# Swapping side chains in a minibinder against an acyl-CoA thioesterase

The starting design was a 70-residue minibinder set against an acyl-CoA thioesterase from a candidate division Zixibacteria bacterium.

Target sequence: MYELDINIKLHETDAAGVLFFGNYFKLAHDTYEQYMQSIGFDFRYIIDKASYLILIVHAESDFHKPVYVGDAVRVTMSVEKIRHTSFELVYYVSHKNSQQEGNHFQSLPEGEYNVATVKTVHVVVDKESGKPTSLPDQLKAELEKLIQPA

Starting binder: GDEPPVIVTVEASRNKETGTPRVRVTFKYVKDPNEEEAIAGYQLIRDALEDAADDLAELAAFFPFFRREN

The predicted pose of the binder on its target:
Amino acid sequence: MYELDINIKLHETDAAGVLFFGNYFKLAHDTYEQYMQSIGFDFRYIIDKASYLILIVHAESDFHKPVYVGDAVRVTMSVEKIRHTSFELVYYVSHKNSQQEGNHFQSLPEGEYNVATVKTVHVVVDKESGKPTSLPDQLKAELEKLIQPA
Amino acid sequence: GDEPPVIVTVEASRNKETGTPRVRVTFKYVKDPNEEEAIAGYQLIRDALEDAADDLAELAAFFPFFRREN
């Protein structure tokens, strides 16, 4: 899995200090972008050099618990499925080893603090034709390392 | 004037298995997308959610976290 730790800032929250639900997708995207950069598929390379683009075709989020300004969260990204021309990612957004005021300083196993689950579907397309094309071999190999166990 | 290069659909519901609030965003590419649109998937999602904000307010039961009156 790939992880990113994030502190929630005021400008990401609504008037009540609660993380705006649309910004959960931002947290997921930031994690995905950093991962792609770490494996040599940064977005600048794709725009400038690659013969393909990677399109998002679907996103969804399930919201389990609220997140407030100043909270520390961890985004954990895995690969749910790899297909010939597409792949599916899953993200777990979790509180980092703490609860809301009423829980104080409890340490819980990873995943028990899950506040949202985000899923995205991406399709690789040929730049010139605009049609789906196979995943680059090296991208597929890296994504295979992150496959979620059955 | 013409149809935009991508149609973004936002749908609020509940997860049938868990009952938790759910938002789905679907992208339909009608024309060849520019490279920035293809890479900036978050920007497309955020723009679509901002455009749908009033409609989503009617579904406050799915997003109790954003109510100000409590």

Structures and outcomes alike were computed, with binding judged from predicted complexes rather than measured.

The binder's second strand ran alongside a target strand, with binder P21, V23, V25 and F27 making backbone hydrogen bonds to target F63, S61, A59 and V57. Its first helix lay against target F21, F25, I47 and L53, and its second reached target K65 and P66. Each trial altered the running best, and swaps were carried forward only when the prediction improved.

## Trial 1: F to L at position 27

This swap likely made a better binder than the starting design. Like phenylalanine, leucine packed against target I56 and V57 and kept the backbone bond to V57. Elsewhere, binder V25 gained a hydrogen bond to target H58, and binder D32 and E35 reached target G130 and K127. The smaller hydrophobic side chain may have let the strands settle together. L27 was carried forward.

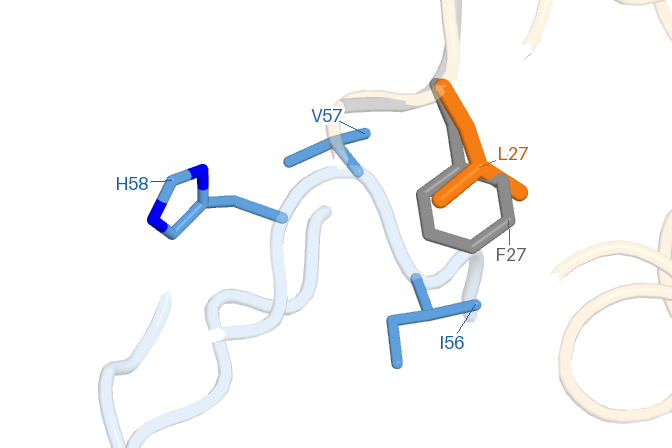
F to L at position 27 beside target I56, V57 and H58, with the old side chain gray, the new one orange and target residues blue. Only one of the repeated predictions is pictured each time, with dashes for its possible hydrogen bonds; the text goes by what most predictions agree on, which may be fewer bonds.

## Trial 2: P to E at position 21, L to F at 49, F to L at 65

Predicted binding deteriorated after these swaps. Binder E21 still paired with target F63, binder F49 still met target F21, G22 and F25, and binder L65 added target H64 to its neighbours. Binder D32 left target G130, but the largely preserved contacts offered no clear explanation.

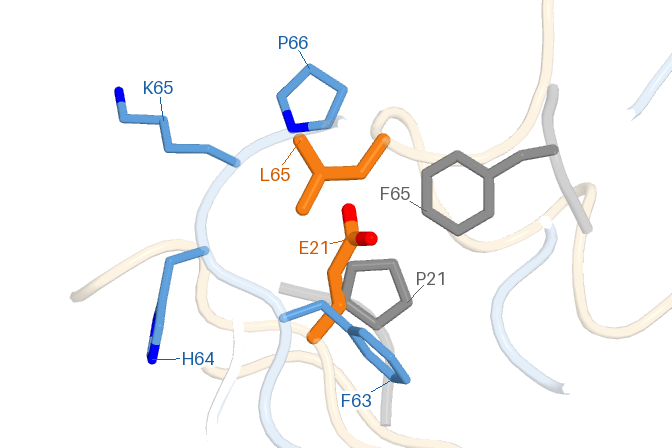
F to L at position 65 and P to E at 21 near target F63, H64, K65 and P66, with the old binder laid onto the new pose.

## Trial 3: A to Q at position 60

With this swap in place, the binder was predicted to match the running best. Neither side chain, in the second helix, made lasting contact with the target, so glutamine's amide presumably had little to offer.

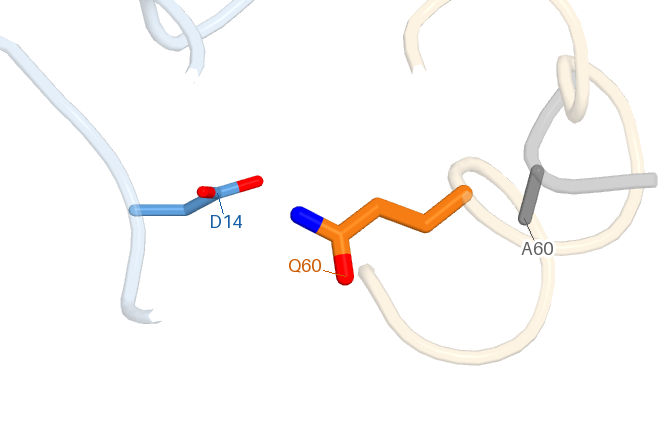
A to Q at position 60, shown with target D14.

## Trial 4: V to I at position 23

This variant was modelled as equivalent to the running best. Isoleucine kept valine's backbone bond to target S61 and its packing against target F21 and F63, and also reached F25. Both branched side chains seemed to suit this aromatic patch.

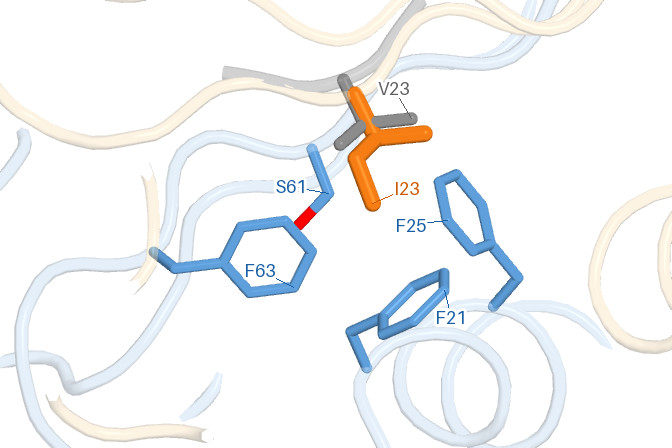
V to I at position 23 among target F21, F25, S61 and F63.

## Trial 5: N to R at position 15

The swap yielded a binder expected to grip the target just as firmly as the running best. On the first strand, a hydrogen bond to target D62 became a salt bridge. Binder R22 already paired with that aspartate, which may have left little to gain.

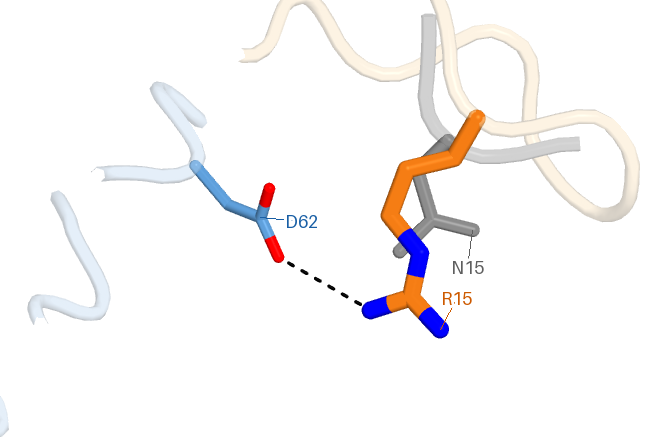
N to R at position 15 beside target D62.

## Trial 6: N to R at position 15, R to H at 22, D to T at 32

This binder was likely on par with the running best. Binder R15 formed salt bridges to target E60 and D62, while binder H22 hydrogen-bonded to D62 and the backbone of target S61. Binder R22's bridge to D62 and R24's to E60 disappeared, so the acidic pair had apparently just changed partners. Binder T32 touched target G130, as aspartate had.

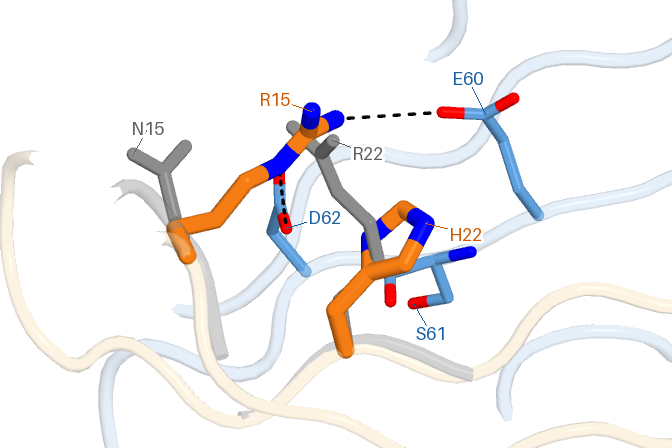
R to H at position 22 and N to R at 15 beside target E60, S61 and D62.

## Trial 7: R to Y at position 22, Y to W at 29, R to A at 68

Predicted binding deteriorated sharply after these swaps. Binder Y22 lay against target D62 without arginine's salt bridge. Binder W29 still covered target L55 but lacked tyrosine's hydrogen bond to the backbone of target I56. Binder A68, in the terminal loop, gave up contact with target F20. Any of these losses could have contributed.

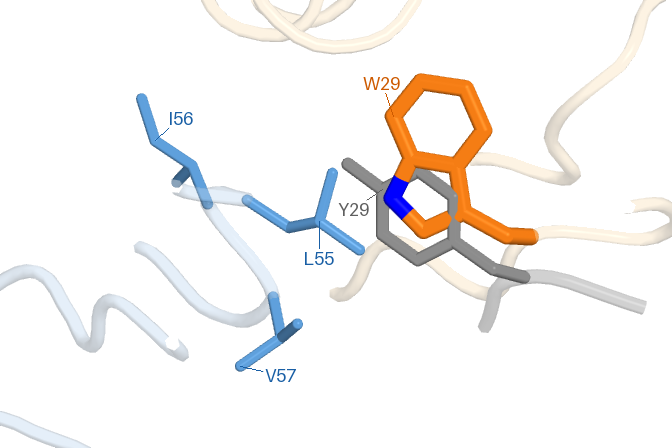
Y to W at position 29 beside target L55, I56 and V57.

## Trial 8: R to K at position 24, L to E at 27, G to L at 41

With these swaps in place, the binder was predicted to underperform the running best by a wide margin. No reliable binding arrangement emerged, so new contacts could not be read. Previously, binder R24 had bridged to target E60, binder L27 had rested on target I56 and V57, and binder G41 had grazed I56. Burying a charge at 27 or adding bulk at 41 could each have disrupted the fit.

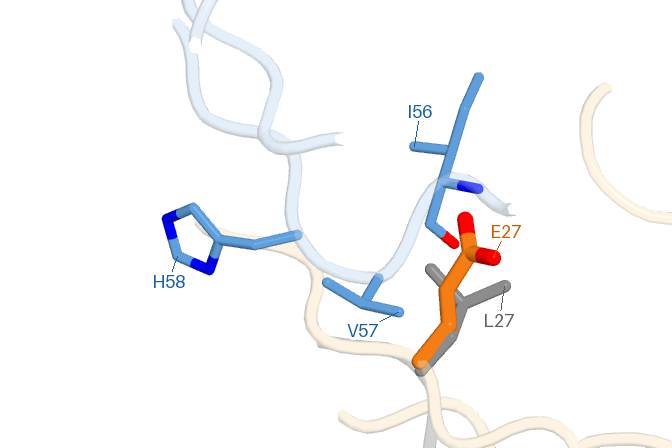
L to E at position 27 near target I56, V57 and H58.

## Trial 9: I to T at position 39

In the model, this variant behaved as an equal of the running best. Threonine in the first helix maintained isoleucine's contact with target I47, suggesting that a smaller, partly polar branched side chain sufficed there.

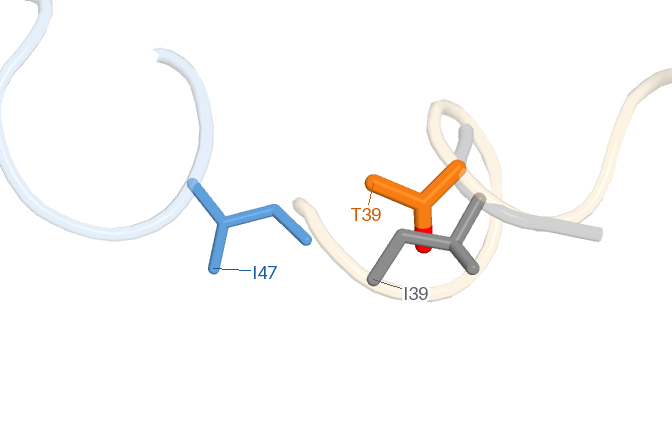
I to T at position 39 beside target I47.

## Trial 10: L to N at position 27

The swap yielded a binder expected to grip the target far less firmly than the running best. Its placement on the target could not be predicted with confidence. Asparagine is close to leucine in size, but its amide needs hydrogen-bond partners, which the side chains of target I56 and V57 cannot supply. Taken with phenylalanine, leucine and glutamate, this suggested that position 27 needed a hydrophobic residue.

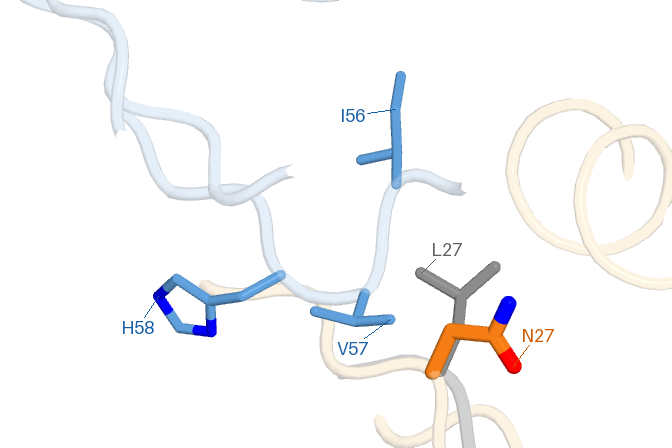
L to N at position 27 near target I56, V57 and H58.

## Trial 11: N to R at position 15, R to S at 22, Y to K at 29

This was likely a much poorer binder than the running best. Binder R15 again bridged to target E60 and D62, while binder S22 and R24 made no salt bridges, much as in trial 6. Binder K29, however, lost both the packing on target L55 and the bond to target I56, and binder P33 also left L55. That made position 29 the leading suspect, though it was not changed alone.

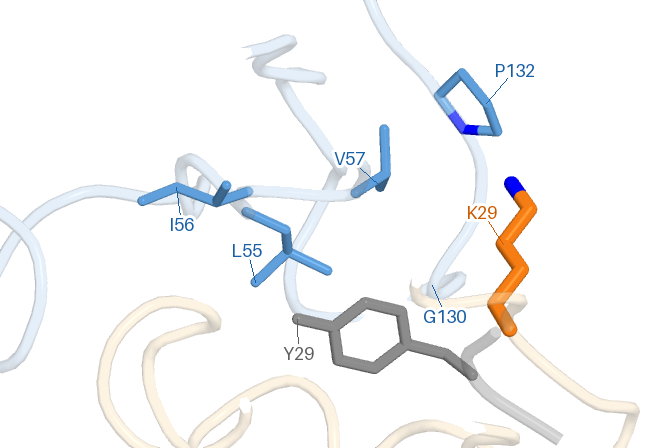
Y to K at position 29 near target L55, I56, V57 and G130.

## Trial 12: Y to Q at position 29, L to F at 56, R to K at 67

Modelled binding deteriorated after these swaps. Binder Q29 touched target L55 but missed the backbone of target I56. Binder F56 stayed on target F21, and binder K67 lost a glancing contact with target D14. Every replacement of Y29 had forfeited the same hydrogen bond, hinting that the hydroxyl on its ring mattered.

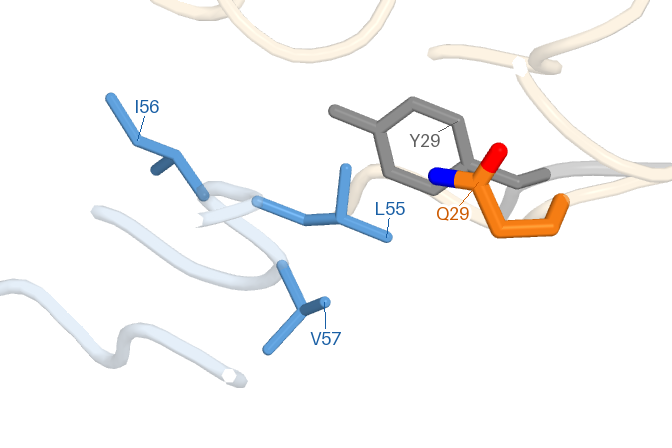
Y to Q at position 29 beside target L55, I56 and V57.

## Trial 13: V to I at position 23, D to K at 32, R to L at 46

With these swaps in place, the binder was predicted to outperform the running best. Binder I23 again reached target F25. In the loop, where aspartate had only touched target G130, binder K32 also met S129 and hydrogen-bonded to the backbone of E128. Binder L46 settled against target G22, whereas arginine had merely brushed N23. Since I23 alone had made no difference, the gain plausibly involved lysine's reach or leucine's nonpolar packing. All three were carried forward.

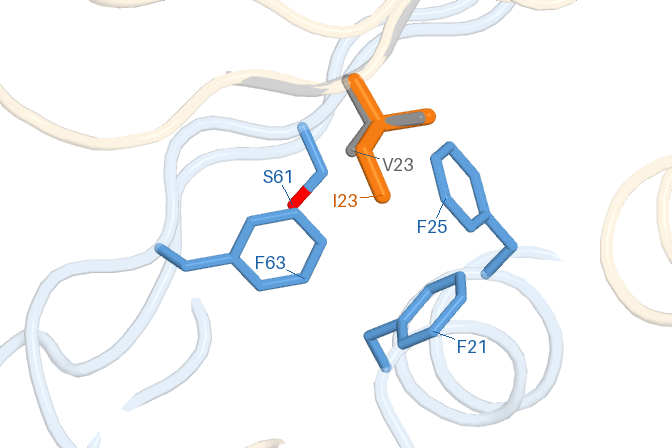
V to I at position 23 among target F21, F25, S61 and F63.

## Trial 14: T to E at position 20, T to D at 26, L to I at 56

This variant was modelled as an improved binder. Both threonines on the second strand had scarcely met the target, but binder E20 now hydrogen-bonded to target H64 and binder D26 to target H58. Carboxylates are good acceptors for histidine's ring NH, which may explain the gain. Binder I56 retained leucine's contact with target F21. No swap was tested separately, and all three were carried forward.

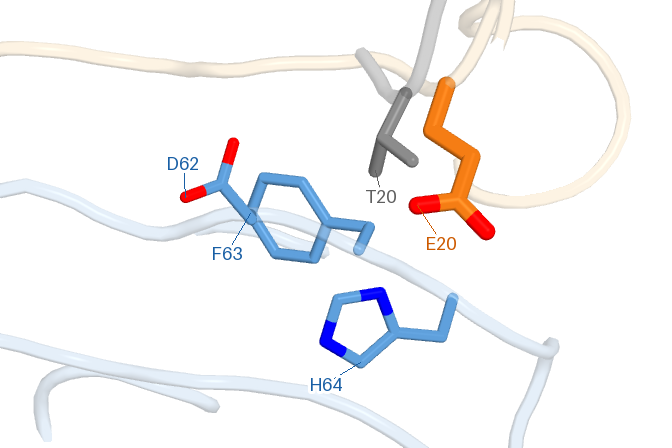
T to E at position 20 beside target D62, F63 and H64.

## Trial 15: Y to A at position 42

The swap yielded a binder expected to hold the target as firmly as the running best. Removing the ring from the first helix cost contacts with target F25 and K26, leaving H29. Binder I45 shifted from target I56 to F25, and binder L46 reached target F20, perhaps compensating.

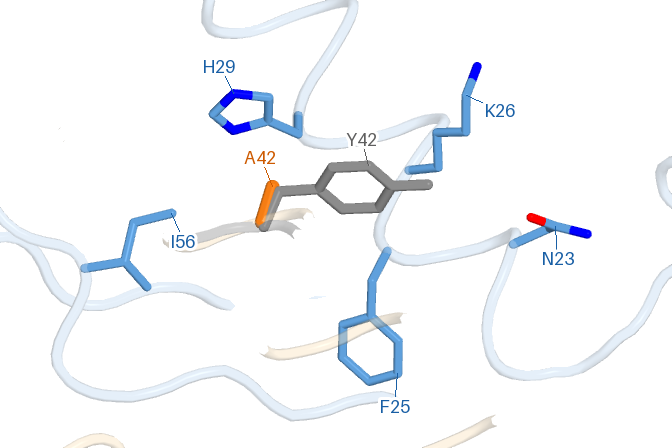
Y to A at position 42 near target F25, K26 and H29.

## Trial 16: P to L at position 64

This binder was likely on par with the running best. Neither proline nor leucine, in the second helix, engaged the target consistently, which fitted the unchanged prediction.

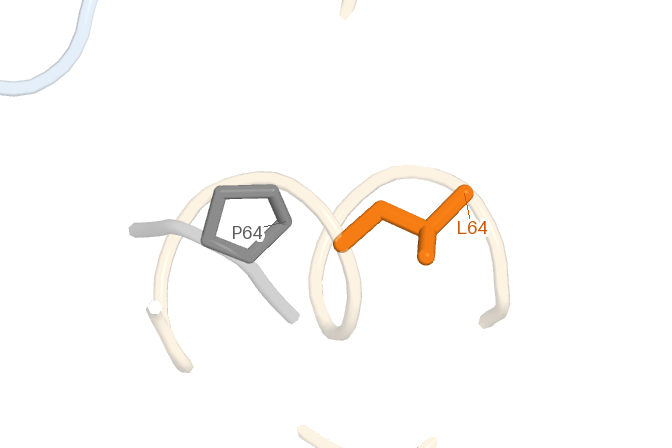
P to L at position 64, with no target residue close enough to draw.

## Trial 17: R to H at position 24, K to Y at 32, P to I at 33

Predicted binding deteriorated after these swaps. Binder H24 stayed against target H58 and E60 but lost the salt bridge. Binder Y32 released the target's loop from E128 to G130, and binder I33 left target L55. Trial 6 had tolerated losing R24's bridge, albeit with R15 standing in, so the binder's detached loop may have mattered too.

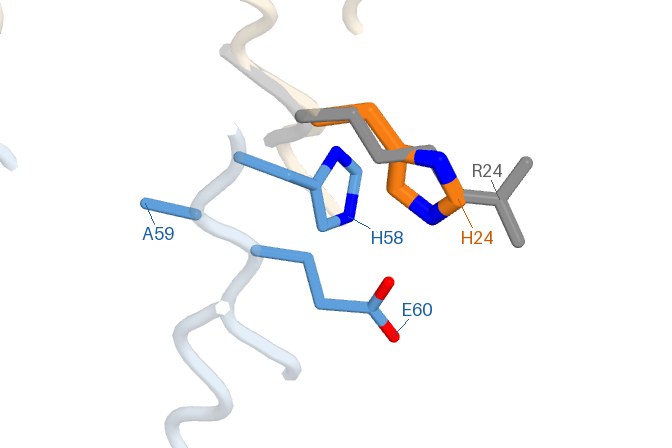
R to H at position 24 beside target H58, A59 and E60.

## Trial 18: I to L at position 45, L to T at 49, F to L at 65

With these swaps in place, the binder was predicted to underperform the running best. Binder L45 moved from target I56 to F25. Binder T49 kept target F21, G22 and F25 as neighbours but offered them less nonpolar surface. Binder L65 lost phenylalanine's contacts with target H64, K65 and P66. Trial 2 had also altered 49 and 65 and fared worse, so their roles remained entangled.

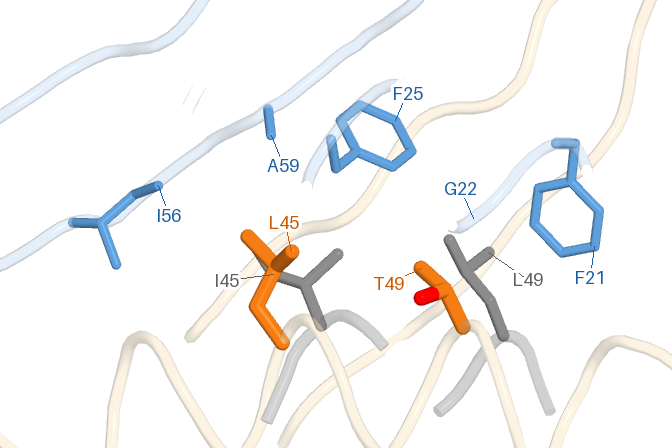
L to T at position 49 and I to L at 45 near target F21, G22, F25 and I56.

## The final design

The best design came from trial 14 and carried E20, I23, D26, L27, K32, L46 and I56. It was predicted to bind far better than the start, with a confidently modelled interface.

Final binder: GDEPPVIVTVEASRNKETGEPRIRVDLKYVKKPNEEEAIAGYQLILDALEDAADDIAELAAFFPFFRREN

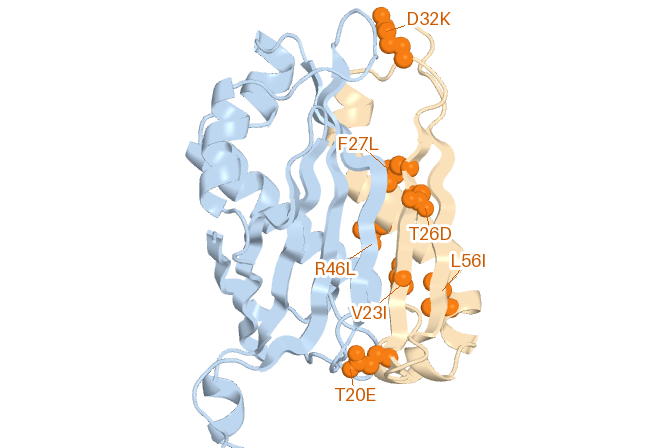
The whole final complex, with the target pale blue, the binder pale orange and side chains that differ from the start as orange spheres.

## What this target wants from a binder

The predictions favored a binder strand paired with the target from V57 to F63. The clearest preference was for leucine at binder position 27, against target I56 and V57, with valine or isoleucine at 23 facing the target's phenylalanines. Polar residues at 27 were best avoided.

Evidence from combined swaps also favored tyrosine at binder position 29, acids at 20 and 26 facing target H64 and H58, and arginines at 22 and 24, or substitute partners, for target D62 and E60. Lysine at 32 and proline at 33 suited the binder's loop, while leucines at 46 and 49 and phenylalanine at 65 suited its helices. Designs that replaced Y29, L49 or F65 always had poorer predictions, whereas binder positions 15, 39, 42, 60 and 64 tolerated the single swaps tried.